# Side-chain swaps in an antibody Fv against ABC-three component system middle component 6

The target was ABC-three component system middle component 6, from Pseudomonadota.

Target sequence: MLLPREQSPWNCGYYLGAMALQALSQAPASKLDLPSLQDQMSLLTKRPISPTQVVAAAAWLYLIDAVRLDETGALQKCN

Starting Fv, with its heavy chain (HC) and light chain (LC) each numbered sequentially: VH: QVQLVESGAEVKKPGSSVKVSCKASGGIFPFSFFSWVRQAPGRGLEWMGRFILMDGTANYAQNFPGRVTITADKSTSTVYMELRSLTSDDTAVYYCARWDGFSLQEVWGQGTMVTVSS VL: AIRMTQSPSTLSASVGDRVTITCRASQTVKNYVAWYQQKPGKAPKLLIYDASILQSGVPSRFSGSGSGTEFTLTISSLQPDDFATYYCQQENFFSTITFGQGTRLEIK

All structures and binding outcomes here were predicted by computation, not measured.

## Step 1: LC F94W

LC Phe94, in CDR-L3, lay against the target's Leu34, Pro35, Pro51 and Val54. (Residues without an HC or LC label belong to the target.) All told, the F94W variant was predicted to bind about as well as the starting design, which was kept. The tryptophan traded Val54 for Val55 and hydrogen-bonded to Gln38. The site evidently had room for a larger ring, but the new bond brought no clear benefit.

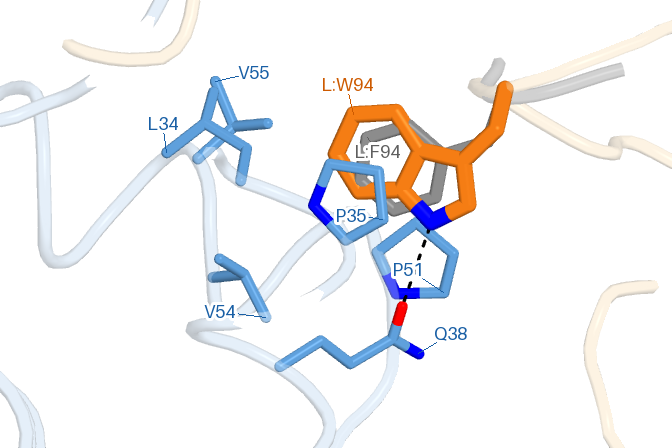
LC F94W, with the old side chain gray, the new one orange, and target residues including Leu34, Gln38 and Pro51 blue. These views use one predicted model apiece and draw its polar contacts as dashes; the text counts only contacts that most of the models share.

## Step 2: LC Y49R

The framework residue LC Tyr49 rested on Thr52. Introduced into this binder, Y49R was a predicted setback and was dropped. The arginine left Thr52 and hydrogen-bonded to Asn11. Elsewhere, HC Phe33 and HC Met54 gained contacts, while HC Pro30 lost Tyr62 and HC Phe31 lost Val55 and Leu75. A flexible, charged side chain probably supported the surrounding packing less well than the ring had.

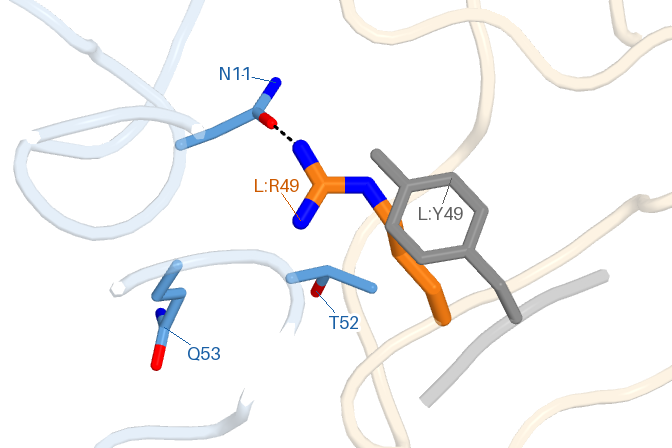
LC Y49R with the target's Asn11, Thr52 and Gln53.

## Step 3: HC M54Y, LC F93L and LC F94W

HC Met54, in CDR-H2, touched Leu34 and Leu69. LC Phe93 covered Pro51, Thr52 and Val55, and LC Phe94 met Leu34, Pro35, Pro51 and Val54. With all three swaps, the model indicated tighter binding, and this became the best design so far.

HC Tyr54 kept the methionine's partners and reached Gly73, where the absence of a side chain can let a ring lie close. LC Leu93 retained only Pro51, while LC Trp94 added Val55 and the hydrogen bond to Gln38. HC Pro30 gained Leu69, and HC Phe31 exchanged Leu75 for Leu34. Since F94W alone had been neutral, the gain presumably needed at least one of the other swaps, but none could be credited individually.

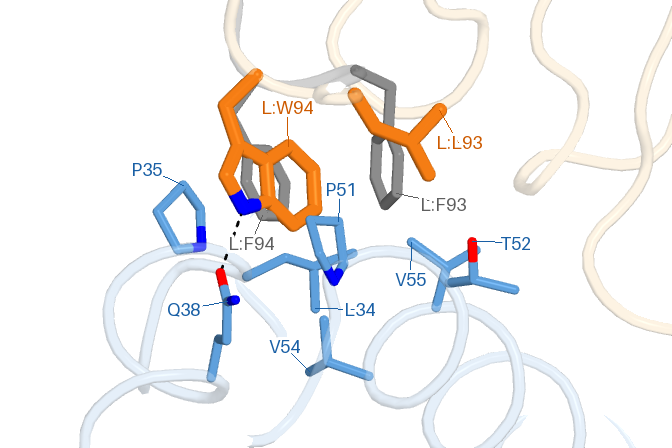
LC F94W and LC F93L with target residues including Gln38, Pro51, Thr52 and Val55.

## Step 4: HC F31Y

HC Phe31, in CDR-H1, sat among Leu34, Val55, Ala58, Ala59, Tyr62 and Leu69. The predicted effect of F31Y on binding, judged against the best design so far, was a large reduction, and the swap was discarded. The complex could no longer be modelled with confidence. This largely nonpolar pocket may have offered the added hydroxyl neither space nor a hydrogen-bonding partner.

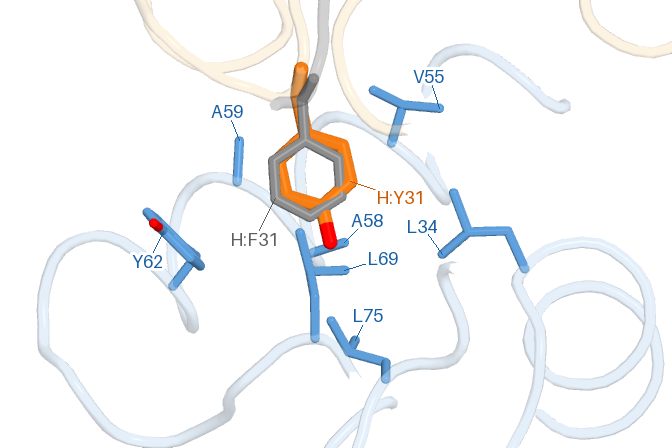
HC F31Y with target residues including Val55, Ala58, Ala59 and Tyr62.

## Step 5: LC I53L

LC Ile53, in CDR-L2, had no lasting contact with the target. Computationally, the binder carrying I53L bound comparably to the best design so far, which stayed in place. The leucine made no stable contact either, so an exchange of similar side chains here probably mattered little.

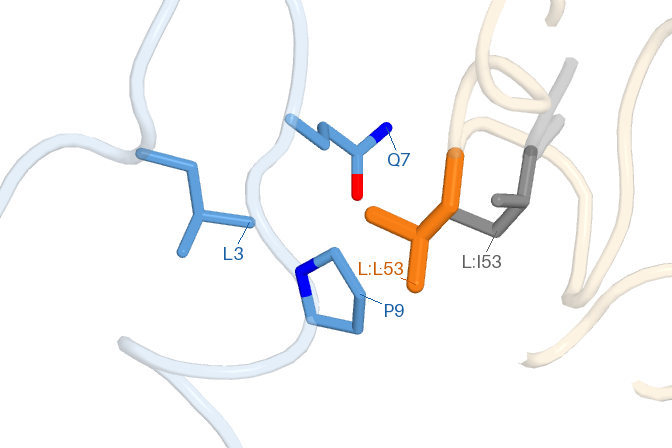
LC I53L with the target's Leu3, Gln7 and Pro9.

## Step 6: HC F33Y

HC Phe33, in CDR-H1, leaned on Val55. The F33Y variant seemed, in the model, to bind about as strongly as the best design so far, and it was not adopted. The tyrosine kept Val55, while LC Leu93 picked up that residue too and LC Trp94 pressed against Gln38. Unlike HC position 31, this site apparently tolerated a hydroxyl on the ring.

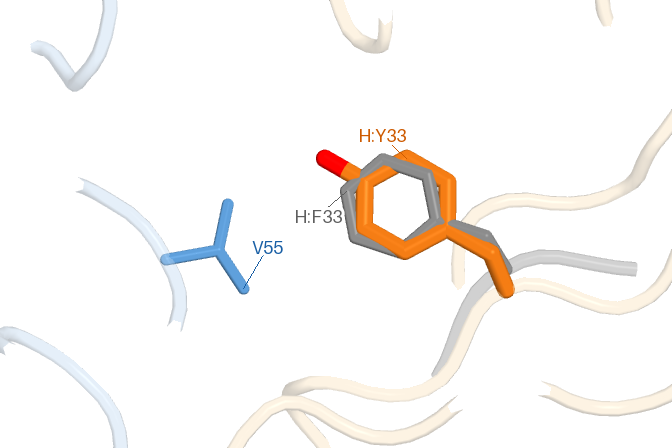
HC F33Y with the target's Val55.

## Step 7: HC W99Q, HC G101W and HC L104V

In CDR-H3, HC Trp99 lay on Thr52 and Val55, HC Gly101 grazed Val55, Ala56 and Ala59, and HC Leu104 just brushed Ala56. All told, this variant was predicted to bind far more weakly and was set aside. No reliable binding arrangement emerged. Losing the tryptophan's broad face or forcing bulk into the glycine's place beside the target helix could each have done harm, but the swaps were not tested separately.

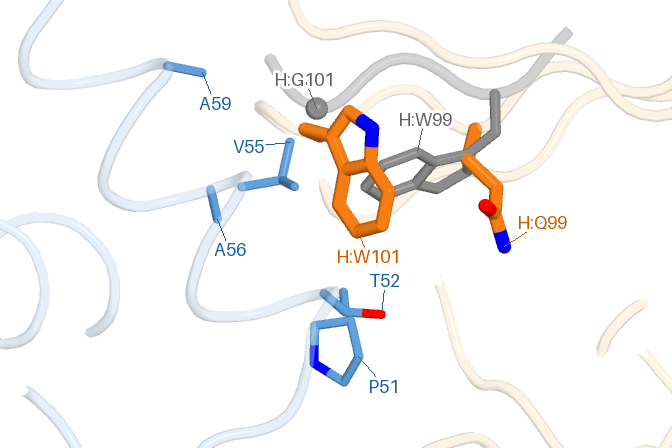
HC G101W and HC W99Q with target residues including Thr52, Val55 and Ala59.

## Step 8: HC P30L

HC Pro30, in CDR-H1, touched Tyr62 and Leu69. P30L proved a setback for predicted binding, so the proline stayed. The binder settled in a different pose, with the leucine against Leu34, Leu69 and Gly73. Proline restricts the backbone, and it may have held the loop in a shape that seated the neighboring HC Phe31.

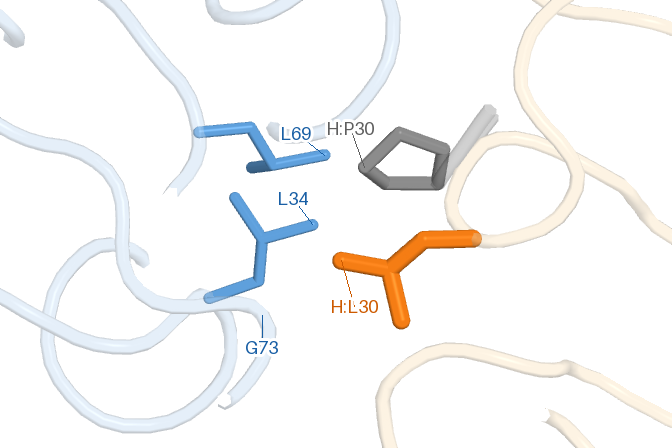
HC P30L with the target's Leu34, Leu69 and Gly73, the old binder laid onto the new pose.

## Step 9: LC E91N

LC Glu91, in CDR-L3, made no consistent contact with the target. With E91N, the binder was predicted to hold the target more tightly and became the best design so far. The asparagine did not engage the target either, and LC Trp94 lost Val54, so the contacts did not explain the gain. Removing a charge near the binding loops may have helped indirectly.

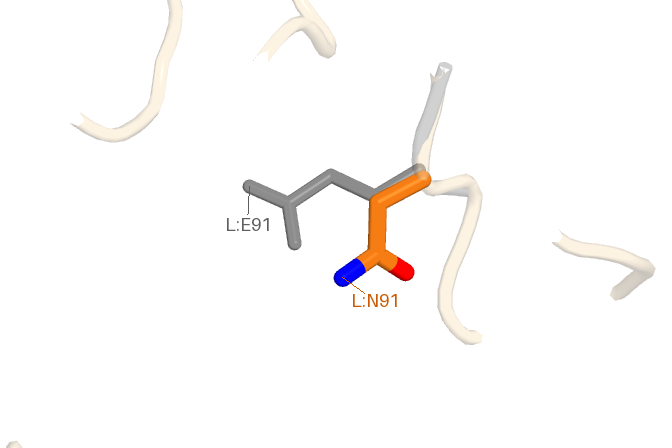
LC E91N, with no target residue close enough to be drawn.

## Step 10: HC Y54F, HC G101D and LC W94F

HC Tyr54 met Leu34, Leu69 and Gly73, and HC Gly101 skimmed Val55, Ala56 and Ala59. LC Trp94 covered Leu34, Pro35, Pro51 and Val55 and hydrogen-bonded to Gln38. The combined effect on computed binding was a large reduction, and none of the swaps was kept. The binder's placement became uncertain. Phenylalanine had been tolerated at LC position 94 in the starting design, and a carboxylate facing nonpolar helix residues made G101D a plausible, though unproven, cause.

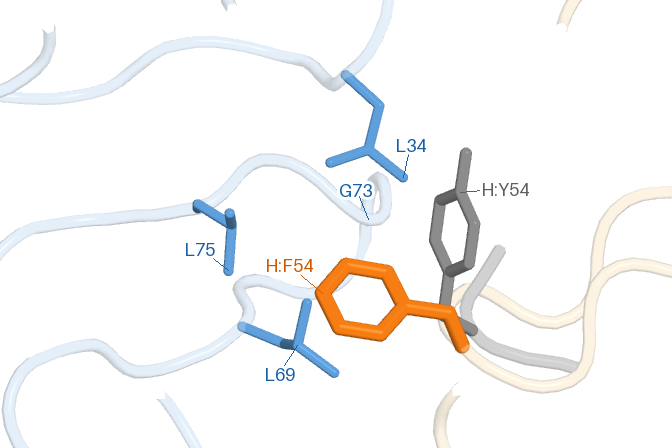
HC Y54F with the target's Leu34, Leu69, Gly73 and Leu75.

## Step 11: HC F102Y

HC Phe102, in CDR-H3, rested against Trp60 and Leu63. Computationally, the F102Y binder matched the best design so far and did not replace it. The tyrosine kept Leu63 and touched Ala59 instead of Trp60, suggesting that either ring could cover this part of the helix.

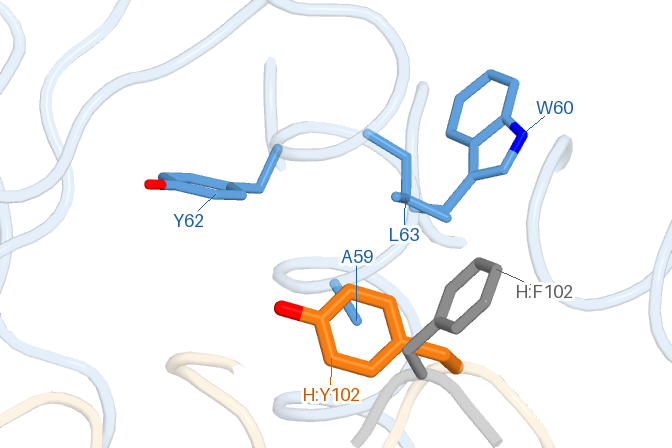
HC F102Y with the target's Ala59, Trp60, Tyr62 and Leu63.

## Step 12: HC F31I

HC Phe31 still occupied the pocket formed by Leu34, Val55, Ala58, Ala59, Tyr62 and Leu69. The F31I variant appeared, by prediction, to bind far less strongly than the best design so far and was discarded. As with tyrosine, no dependable pose was found. Isoleucine is nonpolar but shorter and branched, so the pocket probably required phenylalanine's flat shape as well as its hydrophobicity.

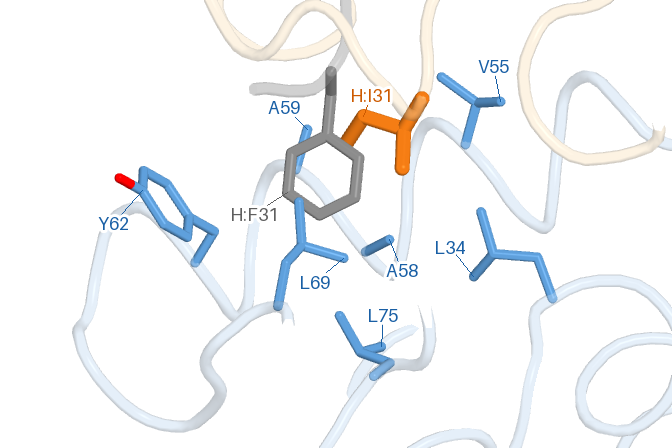
HC F31I with target residues including Leu34, Val55, Tyr62 and Leu69.

## Step 13: HC F33L

The target partner of HC Phe33 was Val55. All told, the F33L variant was expected to bind more weakly, and the phenylalanine was retained. The leucine made no lasting target contact. HC Phe31 lost Leu34 and HC Tyr54 lost Gly73, although LC Trp94 regained Val54. Given that tyrosine had been tolerated, an aromatic ring seemed necessary to reach Val55 and perhaps to brace nearby side chains.

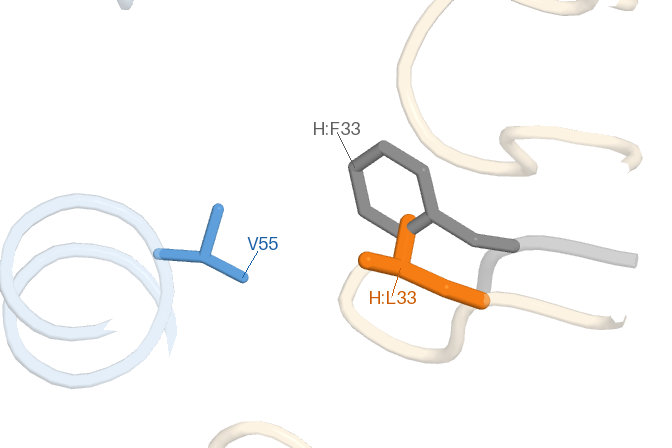
HC F33L with the target's Val55.

## Step 14: HC Y54S

HC Tyr54 spanned Leu34, Leu69 and Gly73. Introduced here, Y54S set predicted binding back and was not carried forward. The serine touched only Leu69, while HC Phe31 recovered Leu75. A small polar residue probably left uncovered the nonpolar surface that both methionine and tyrosine had reached.

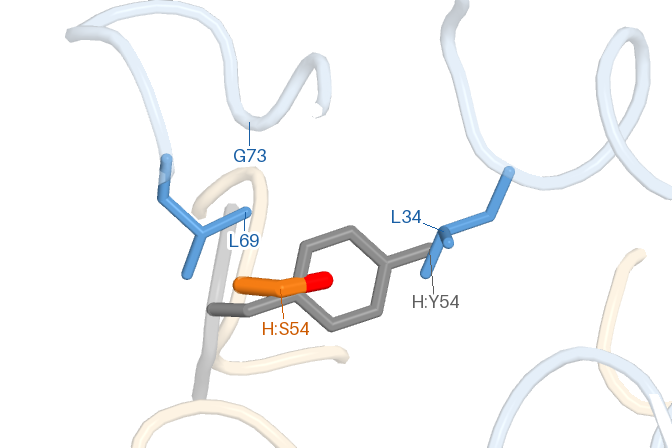
HC Y54S with the target's Leu34, Leu69 and Gly73.

## Step 15: HC F31L, HC Y54A and LC N31D

HC Phe31 filled its pocket between Leu34 and Tyr62, HC Tyr54 lay on Leu34, Leu69 and Gly73, and LC Asn31, in CDR-L1, only grazed Ser50. With these swaps, modelled binding was far looser, and the best design so far stood. No trustworthy complex was obtained. Shrinking both HC rings probably stripped away hydrophobic packing, in line with the single swaps at those positions, but each swap's share remained unknown.

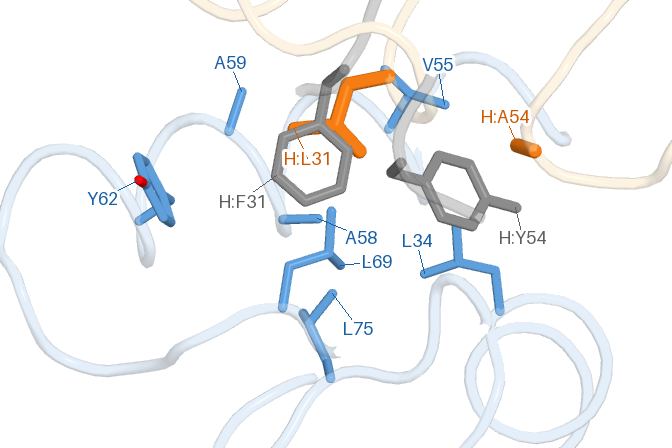
HC F31L and HC Y54A with target residues including Leu34, Val55, Tyr62 and Leu69.

## Step 16: LC I97S

LC Ile97, in CDR-L3, had no persistent target contact. The predicted effect of I97S, judged against the best design so far, was an improvement, and the swap was kept. The serine likewise stayed clear of the target, leaving the gain unexplained by contacts. An influence on loop shape was one possibility.

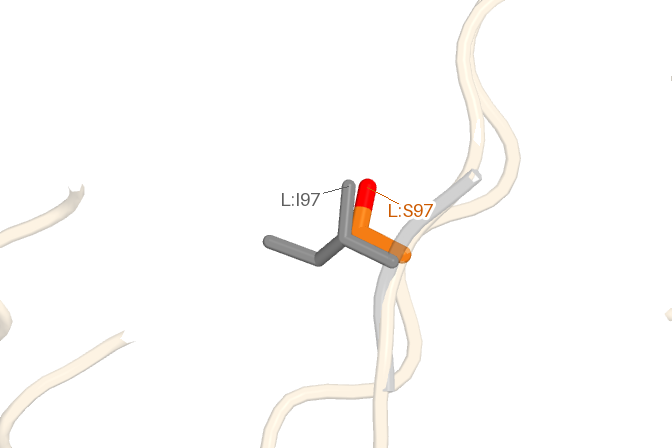
LC I97S, with no target residue near enough to be drawn.

## The final design

The best design overall carried HC M54Y and LC E91N, F93L, F94W and I97S. Its interface was modelled with confidence, and its predicted binding was far better than that of the starting Fv.

Final sequence: VH: QVQLVESGAEVKKPGSSVKVSCKASGGIFPFSFFSWVRQAPGRGLEWMGRFILYDGTANYAQNFPGRVTITADKSTSTVYMELRSLTSDDTAVYYCARWDGFSLQEVWGQGTMVTVSS VL: AIRMTQSPSTLSASVGDRVTITCRASQTVKNYVAWYQQKPGKAPKLLIYDASILQSGVPSRFSGSGSGTEFTLTISSLQPDDFATYYCQQNNLWSTSTFGQGTRLEIK

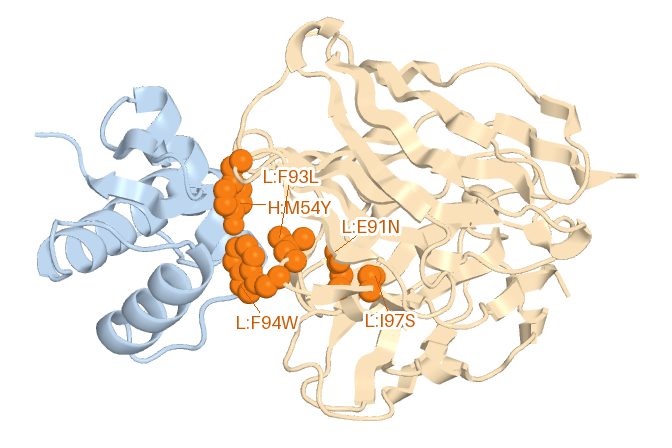
The whole final complex, with the target pale blue, the binder pale orange, and side chains that differ from the start as orange spheres.

## What the predictions favored

The predictions favored aromatic side chains over the target's mostly nonpolar helical surface. HC Phe31 was central, filling the pocket around Val55, Ala58, Ala59 and Tyr62, and no replacement tried there was tolerated. Beside it, they favored proline at HC 30, phenylalanine or tyrosine at HC 33 and HC 102, and a large residue such as tyrosine at HC 54. HC Phe29 also lay on Ala59, Tyr62 and Leu63 in the final model, and HC Trp99 covered Thr52 and Val55.

On the light chain, LC Tyr49 rested on Thr52, LC Leu93 on Pro51, and LC Trp94 on Leu34, Pro35, Pro51 and Val55. Hydrogen bonds ran from LC Tyr32 and LC Trp94 to Gln38, and from LC Asp50 to Ser50. Away from direct contact, the predictions preferred asparagine at LC 91 and serine at LC 97.

They disfavored smaller side chains at HC 31, 33 and 54, a hydroxyl on the HC 31 ring, leucine at HC 30 and arginine at LC 49. Bulk or charge at HC Gly101 also looked risky, although it was tried only alongside other swaps.